# Designing a minibinder for sarcosine oxidase subunit gamma

The target is sarcosine oxidase subunit gamma from Hellea sp.

Target sequence: MPNLNKKTAINKYRKTFKNIEIYEGPPEEIISLSSSLNDVEAFKIKFKSIFGIYPPKPNEMKDFKDGQVLWSGQGQYFLFMNTDDQYLDTRIAKEFDGTAYSTLQSDAWATIIIEGSEIFKLLERTISLDLFNAEDYYASRTISFHVSVIVIKLNKNKVKIITPRTSSNSFLEALVQTATNVSLPCPKSGSIS

Starting binder: SLSHLSPEEQRRVVERLAREVLEKAVREGNRQRAEEVMFAVSDWVMGGLDLEGFVAQMEWLLQ

A model of the two together, with the target as the first chain:
Amino acid sequence: MPNLNKKTAINKYRKTFKNIEIYEGPPEEIISLSSSLNDVEAFKIKFKSIFGIYPPKPNEMKDFKDGQVLWSGQGQYFLFMNTDDQYLDTRIAKEFDGTAYSTLQSDAWATIIIEGSEIFKLLERTISLDLFNAEDYYASRTISFHVSVIVIKLNKNKVKIITPRTSSNSFLEALVQTATNVSLPCPKSGSIS
Amino acid sequence: SLSHLSPEEQRRVVERLAREVLEKAVREGNRQRAEEVMFAVSDWVMGGLDLEGFVAQMEWLLQ
Repeated sequence: MPNLNKKTAINKYRKTFKNIEIYEGPPEEIISLSSSLNDVEAFKIKFKSIFGIYPPKPNEMKDFKDGQVLWSGQGQYFLFMNTDDQYLDTRIAKEFDGTAYSTLQSDAWATIIIEGSEIFKLLERTISLDLFNAEDYYASRTISFHVSVIVIKLNKNKVKIITPRTSSNSFLEALVQTATNVSLPCPKSGSIS
Repeated sequence: SLSHLSPEEQRRVVERLAREVLEKAVREGNRQRAEEVMFAVSDWVMGGLDLEGFVAQMEWLLQ
């Protein structure tokens, strides 16, 4: 489908707090892959033939030429691709026929980027995972603000959060409120006003 | 293909499989598997996982 007039989940939101920026991730197509248990090695071989890499291990994201892939559960992966191919889902489904089921998920999810030198002041109040000590490209499911999300540490200054589209505005509102609270100047006596 | 099931039939499949995997997880003390079932059900309810993908994931978790 052409992107003319396409409305994004959180309307290209962007806001800067002193050393923390929160914004909607760039447009990308999202495909869910659910591998078949019948022949796990056939799936891995097919995946490598298509993308040039083996599937990610648990809690891992990997780059490939046309995008990124993350592990989201046993036999479950998300592909993120920046493309305007309106037949992407049909191509991927055909490529993986017999080894995995694929579903176009682009309209089911919203992506939020949190970037800056002090993002862990925000993240420690938002995400119960130890993202500060995690390796780059660590990816995990968790619950944040009562929403089931996927969190990806892109690097020490940048985290990506994948939220259900239907919960994305309420999640964003809670996230922005928390970022506002942590960005307020702390009185020298330690009181918060 | 499971695409011809009615919404009610799909819900019954999801509920039966989720219960089976969750009961196994509890019996074995496997918290990670229990969490994965809950996330898969949530994804299916929210439209982020179709029935065939859900069934495939439950088969993985029953190993």

All structures and changes in binding described here are computer predictions, not laboratory measurements.

## Binder helix 2 and the start of helix 3

Round 1 introduces Met46His in the binder's second helix, and the modelled interface improves. The starting design has no reliable placement on the target, so there are no earlier contacts to compare. His46 rests against the target's Pro164, and its compact, flat ring plausibly suits the proline surface. This design becomes the incumbent, the best so far.

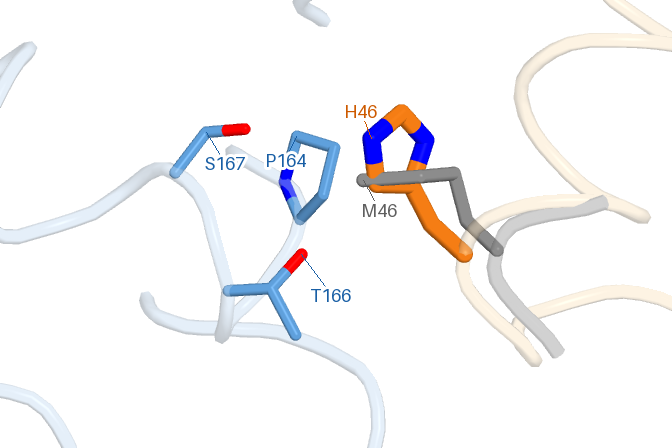
Met46His near the target's Pro164, Thr166 and Ser167, with the old side chain gray, the new one orange and target residues blue. Here and below, any dashes link polar atoms that lie close in one sampled model; a bond that most other predictions lack is treated as absent in the text.

In round 2, Glu36Gln + Glu52Leu brings a large predicted gain. Gln36 keeps the glutamate's hydrogen bond to the backbone of the target's Gln74 and now also lies against that residue and Gly73. Leu52 contacts the target's Tyr101, as Glu52 did, while the binder's His46 picks up a hydrogen bond to the target's Thr166. A neutral amide may settle against the target more easily than a carboxylate, which is costly to strip of water, but the mutations are not tested separately. Both carry forward.

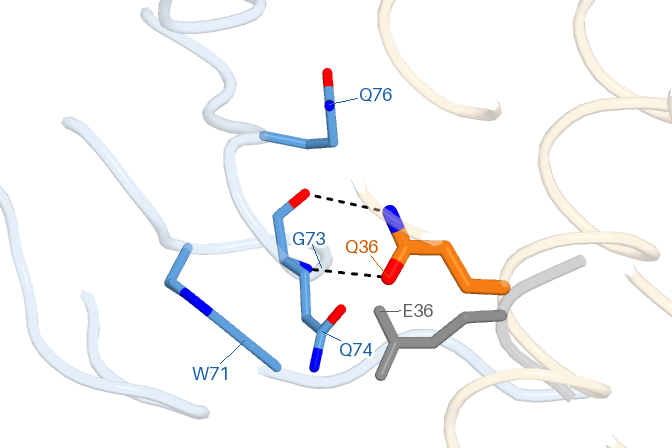
Glu36Gln beside the target's Trp71, Gly73, Gln74 and Gln76.

Round 3 makes Ser42Glu + Leu52Glu, and predicted affinity increases. Ser42 only grazes the target's Ser148, whereas the longer Glu42 forms a hydrogen bond with it. Position 52 returns to its original glutamate and still meets the target's Tyr101, so that contact does not require leucine.

The binder's nearby loop also adjusts. Asp50 leaves the target's Tyr101 and gains packing and a backbone hydrogen bond with Thr103. The binder's Gly53 gains a backbone hydrogen bond to the target's Ser34, while Gly48 loses one to the target's Gln105. The new incumbent carries Gln36, Glu42 and His46.

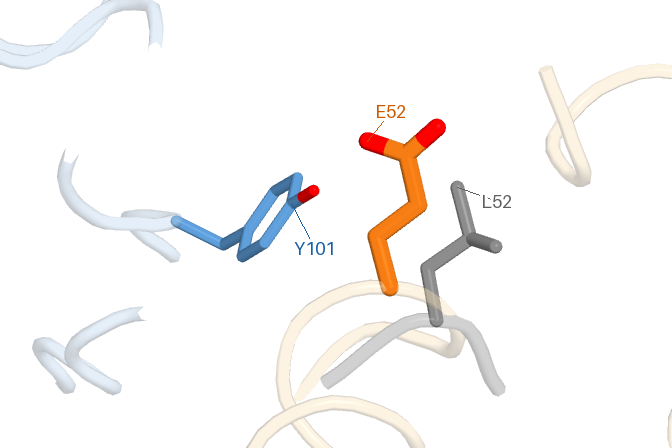
Leu52Glu next to the target's Tyr101.

## The target's Ser35 and Gln74 region

Trp60Phe, in round 4, is expected to hurt considerably. Trp60, on binder helix 3, lies among the target's Leu37, Val40, Gln74 and Gly75 and hydrogen bonds to both the side chain and backbone of Ser35. Phenylalanine keeps much of the packing, but it no longer reaches Val40 and has no ring NH to donate. The backbone hydrogen bonds from the binder's Asp50 and Gly53 also disappear. The site seems to need both the size and the polar edge of an indole, and Trp60 stays.

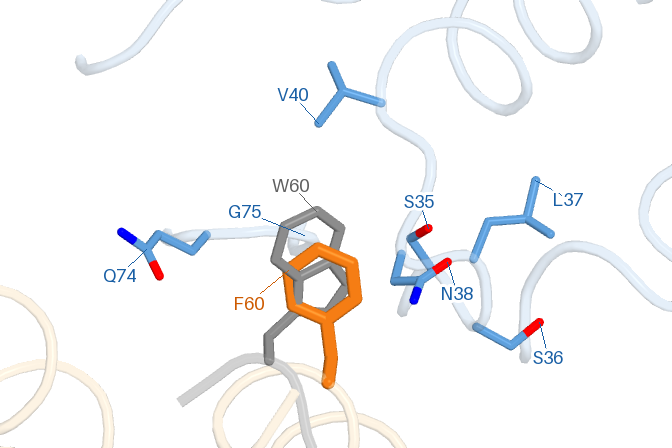
Trp60Phe among the target's Ser35, Leu37, Val40, Gln74 and Gly75.

Round 5 tests Leu49Phe + Trp60Phe, a much poorer predicted binder than the incumbent. Leu49, in the binder's loop, brushes the target's Ser32, Ser34 and Thr103, while Phe49 leans on Gln76 and Gln105. Phe60 again lacks the hydrogen bonds to the target's Ser35 and now contacts only Gln74 and Gly75. Trp60Phe is damaging by itself, so the effect of Phe49 is unclear, beyond its failure to compensate. Neither is kept.

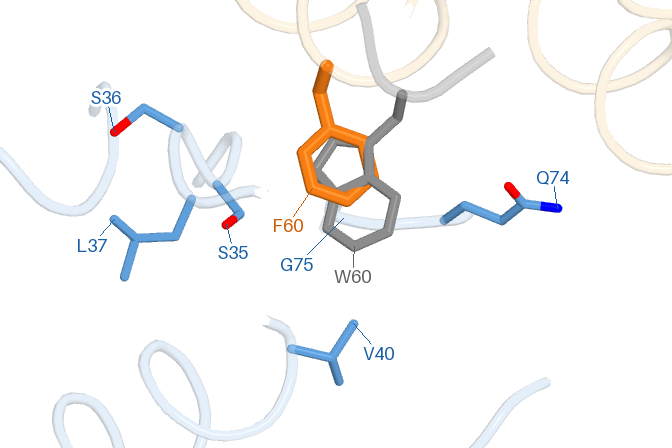
Trp60Phe with the target's Ser35, Leu37, Val40, Gln74 and Gly75.

## The target's strands around Ser148

With Phe39Gln + Leu49Ala in round 6, the modelled interface deteriorates sharply. The variant cannot be placed on the target with confidence. In the incumbent, Phe39 spreads across the target's Arg141, Thr142, Ile143 and Ser148, a surface that a flexible, polar glutamine would probably cover less well. Ala49 removes most of a side chain that makes little target contact but could support the binder's loop. Either mutation may contribute, and both are dropped.

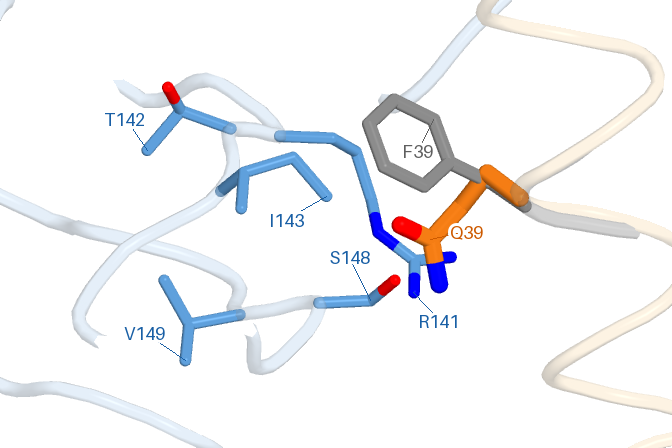
Phe39Gln near the target's Arg141, Thr142, Ile143 and Ser148, with the variant laid onto the earlier design's pose.

Round 7 changes one residue, Glu42Asn, for a large predicted loss. Asn42 still touches the target's Ser148 but no longer hydrogen bonds to it. The binder's Phe39 also loses the target's Ile143, and Asp50 trades its hydrogen bonds with the target's Thr103 for one with Tyr101. Neither serine nor asparagine at position 42 makes the Ser148 bond, which suggests that glutamate's reach, and perhaps its charge, matters. Glu42 remains.

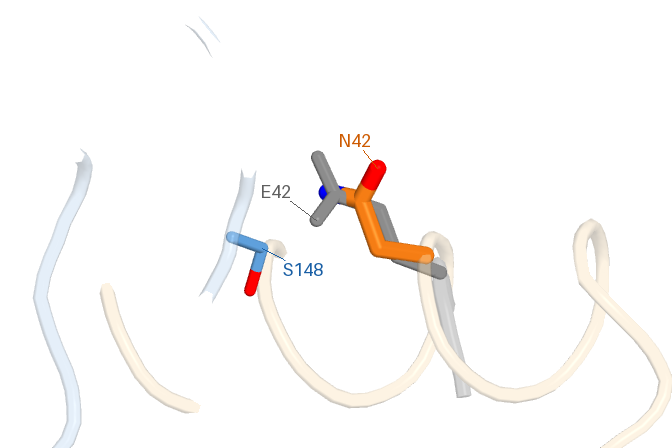
Glu42Asn beside the target's Ser148.

## Binder helix 3 and the loop before it

Gln57Phe + Leu61Tyr follows in round 8, and predicted affinity decreases steeply. In the incumbent, Gln57 both hydrogen bonds to and lies against the target's Gln76, and Leu61 touches the target's Gln74. Phenylalanine cannot reproduce that hydrogen bond, and the aromatic rings may crowd this face of the helix. The variant has no dependable bound position, so these ideas cannot be checked against its contacts. It is discarded.

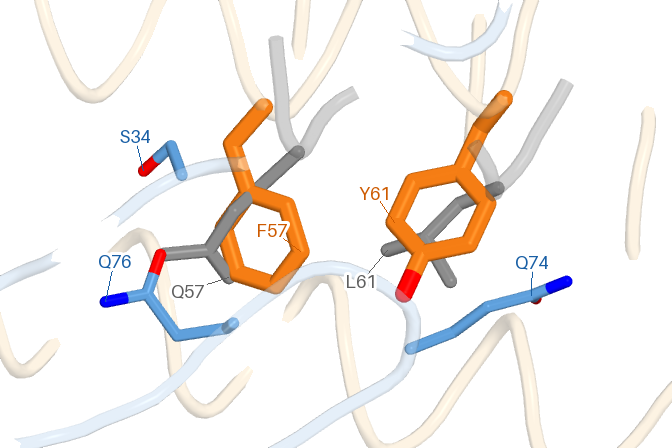
Gln57Phe + Leu61Tyr near the target's Ser34, Gln74 and Gln76.

Round 9, Asp50Ser + Leu61Phe, yields a far poorer predicted binder. Ser50 stays against the target's Thr103 but makes neither the side-chain nor the backbone hydrogen bond of Asp50. Phe61, though larger than leucine, only skims the target's Gln74, and the binder's Gln36 loses its hold on the target's Gly73 and Gln74. The ring may disturb that shared site, although the weakened loop could be just as responsible. The incumbent stands.

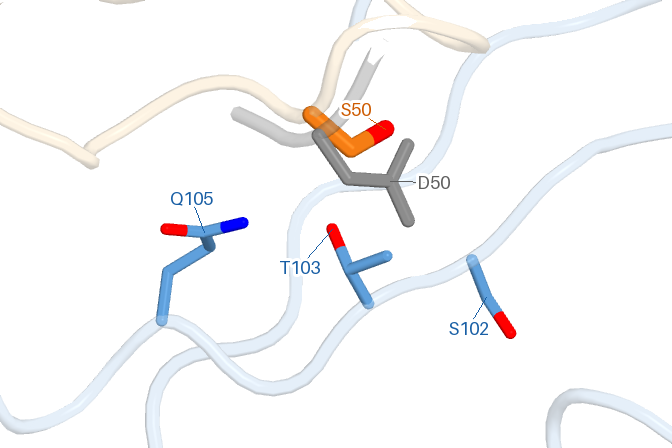
Asp50Ser beside the target's Ser102, Thr103 and Gln105.

In round 10, Gln57Lys alone is expected to hurt badly. The prediction no longer settles on a trustworthy complex. Glutamine can both donate and accept hydrogen bonds with the target's Gln76, whereas lysine only donates, is longer and carries a charge. Together with round 8, this suggests that the site prefers a neutral amide of this size. Gln57 is retained.

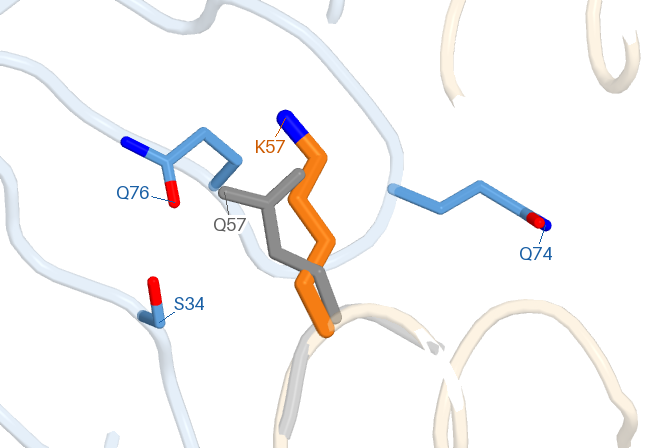
Gln57Lys near the target's Ser34, Gln74 and Gln76, with the variant laid onto the earlier design's pose.

## Around the target's Gln105 and Trp109

Round 11 pairs Asp43Glu + Glu59Ile, and the predicted loss is large. Asp43 forms a salt bridge with the target's Arg141 and sits against Trp109. Glu43 has the same charge but engages the target's Ser32 and Gln105 instead, and the binder shifts position. Ile59 makes no consistent contact, where Glu59 lightly touches the target's Leu37. Aspartate's shorter length may be what fits the salt bridge, though the pair does not isolate it. Both mutations are set aside.

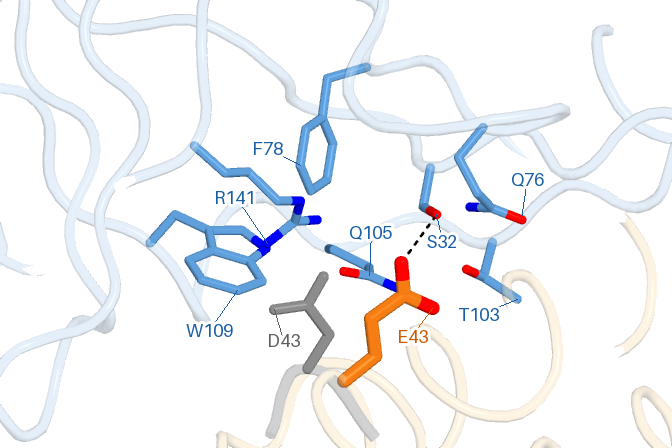
Asp43Glu among the target's Ser32, Gln105, Trp109 and Arg141.

The modelled interface deteriorates in round 12 with His46Arg + Asp50Asn. Arg46 contacts the target's Pro164, as histidine does. Asn50 keeps the backbone hydrogen bond to the target's Thr103, but its side chain bonds to the backbone of Ser102 in place of Thr103. The binder's Asp43 also loses contact with the target's Trp109. Retaining part of the loop's bonding may be why the setback is more moderate than in round 9. The incumbent is unchanged.

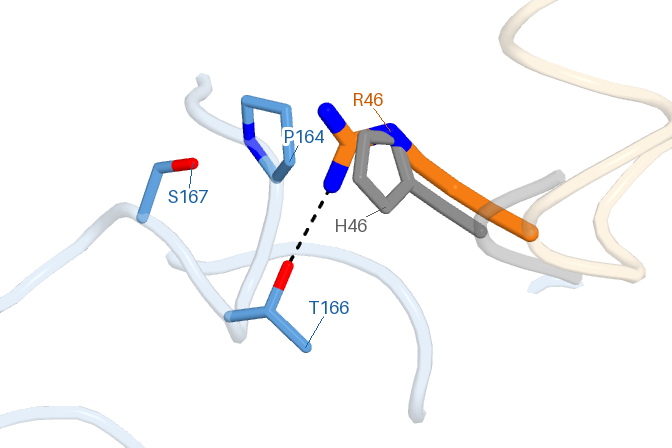
His46Arg near the target's Pro164, Thr166 and Ser167.

Round 13 brings Phe39Val + Gly48Met, and predicted affinity decreases markedly. Val39 reaches only the target's Arg141, leaving Thr142, Ile143 and Ser148. Met48 turns glycine's faint contacts into packing against the target's Gln105, Ala108 and Trp109, with a backbone hydrogen bond to Gln105. Meanwhile the binder's Asp43 loses the target's Trp109, and Asp50 loses its backbone bond to the target's Thr103. The added contacts apparently cannot offset a smaller residue at 39, or methionine itself disturbs the loop. Neither carries forward.

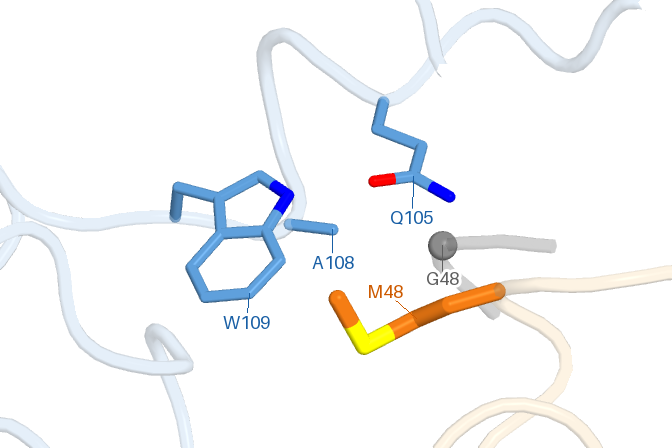
Gly48Met beside the target's Gln105, Ala108 and Trp109.

## The binder's connecting loop and its flanks

Glu52Ile + Glu59Leu, in round 14, is a poorer predicted binder. Ile52 meets the target's Tyr101 and Leu59 grazes the target's Leu37, much as the glutamates do, so these contacts do not explain the outcome. Elsewhere, the binder's Asp50 moves from the target's Thr103 toward Tyr101, and Gly48 bonds to the target's Gln105. That resembles the loop arrangement seen with Leu52 before round 3, though it also appears with Glu42Asn. The glutamates stay.

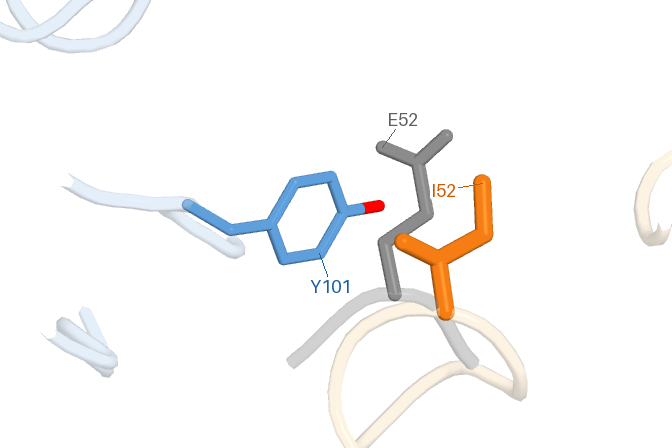
Glu52Ile next to the target's Tyr101.

Round 15 lengthens two acidic side chains with Asp43Glu + Asp50Glu, giving a large predicted loss. No convincing bound arrangement emerges. In the incumbent, these aspartates pair with the target's Arg141 and Thr103, respectively. Both charges are preserved, so the likely problem is geometry at one or both positions, consistent with round 11. The variant is dropped.

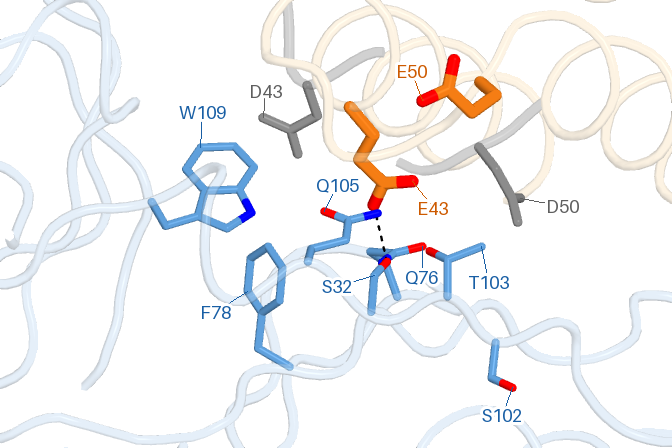
Asp43Glu + Asp50Glu near the target's Ser32, Thr103, Gln105 and Trp109.

In round 16, Leu49Tyr + Glu52Ser makes the modelled interface deteriorate severely. Tyr49 finds no lasting partner in place of leucine's light contacts, and Ser52 still touches the target's Tyr101. Farther away, the binder's Gln36 loses its packing and hydrogen bond at the target's Gly73 and Gln74. A reshaped loop might alter how the helices sit, but the local contacts offer no clear explanation. Neither mutation is adopted.

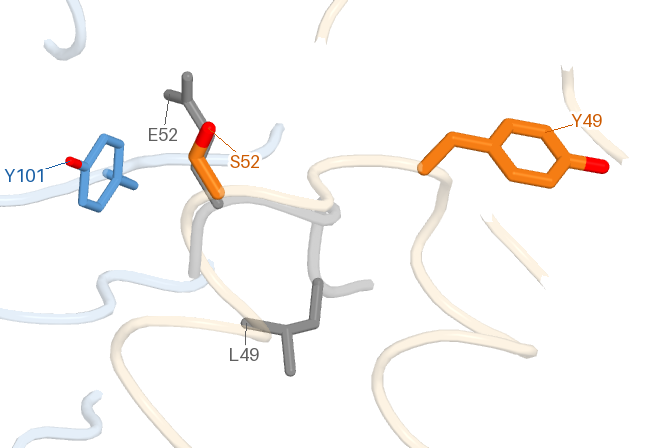
Leu49Tyr + Glu52Ser with the target's Tyr101, the old binder laid onto the new pose.

Round 17 tries Asp43Ser + His46Tyr, which is expected to hurt greatly. Ser43 cannot form the salt bridge to the target's Arg141 and hydrogen bonds to Gln105 instead. Tyr46 keeps the target's Pro164 and also reaches Trp109. The binder shifts, with its Gln36 leaving the target's Gly73 and Gln74 and its Gln32 bonding to the target's Ser35 and Ser36. The missing salt bridge, the bulkier ring or both could cause the move, and the incumbent holds.

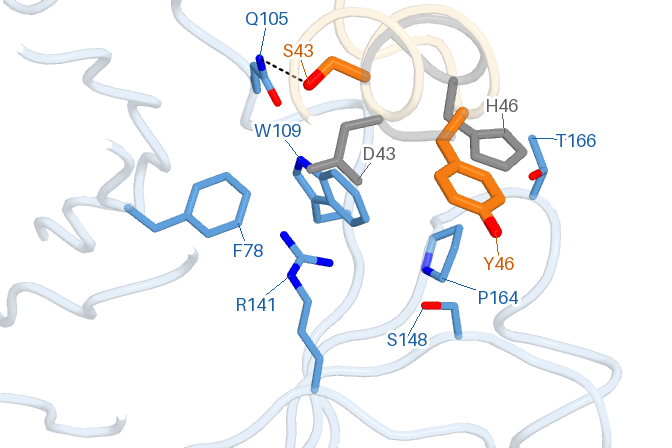
Asp43Ser + His46Tyr among the target's Gln105, Trp109, Arg141 and Pro164.

## The interface as a whole

The best design is the one from round 3, which differs from the start by Glu36Gln + Ser42Glu + Met46His. It is a much better predicted binder, with a confidently modelled interface.

Final binder: SLSHLSPEEQRRVVERLAREVLEKAVREGNRQRAEQVMFAVEDWVHGGLDLEGFVAQMEWLLQ

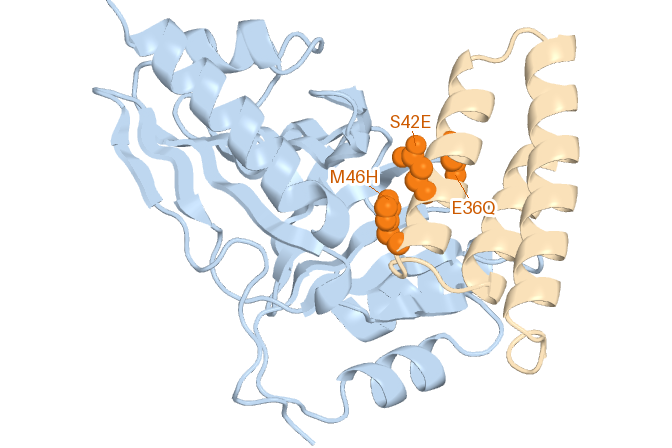
The final complex, with the target pale blue, the binder pale orange and side chains that differ from the start as orange spheres.

On binder helix 3, the predictions favor tryptophan at 60, combining broad packing with hydrogen bonds to the target's Ser35, and glutamine at 57 facing the target's Gln76. On helix 2, they favor glutamate at 42 to reach the target's Ser148 and histidine at 46 against the target's Pro164. Single mutations support each of these choices.

Paired mutations give less certain support to a neutral amide at 36 beside the target's Gln74, a broad aromatic ring at 39 over Arg141 to Ile143, and short acidic side chains at 43 and 50 for Arg141 and Thr103. Position 52 contacts the target's Tyr101 with every side chain tried, and extra hydrophobicity at 52 and 59 together brings no predicted benefit.

The predictions argue against shrinking binder positions 39, 42 or 60, lengthening the aspartates, or replacing Gln57. Variants with added bulk at 48, 49 or 61 also fare poorly, though always alongside another mutation. Overall, they favor side chains whose length and hydrogen bonding match the target, since designs that gain new contacts while displacing the established ones lose predicted affinity.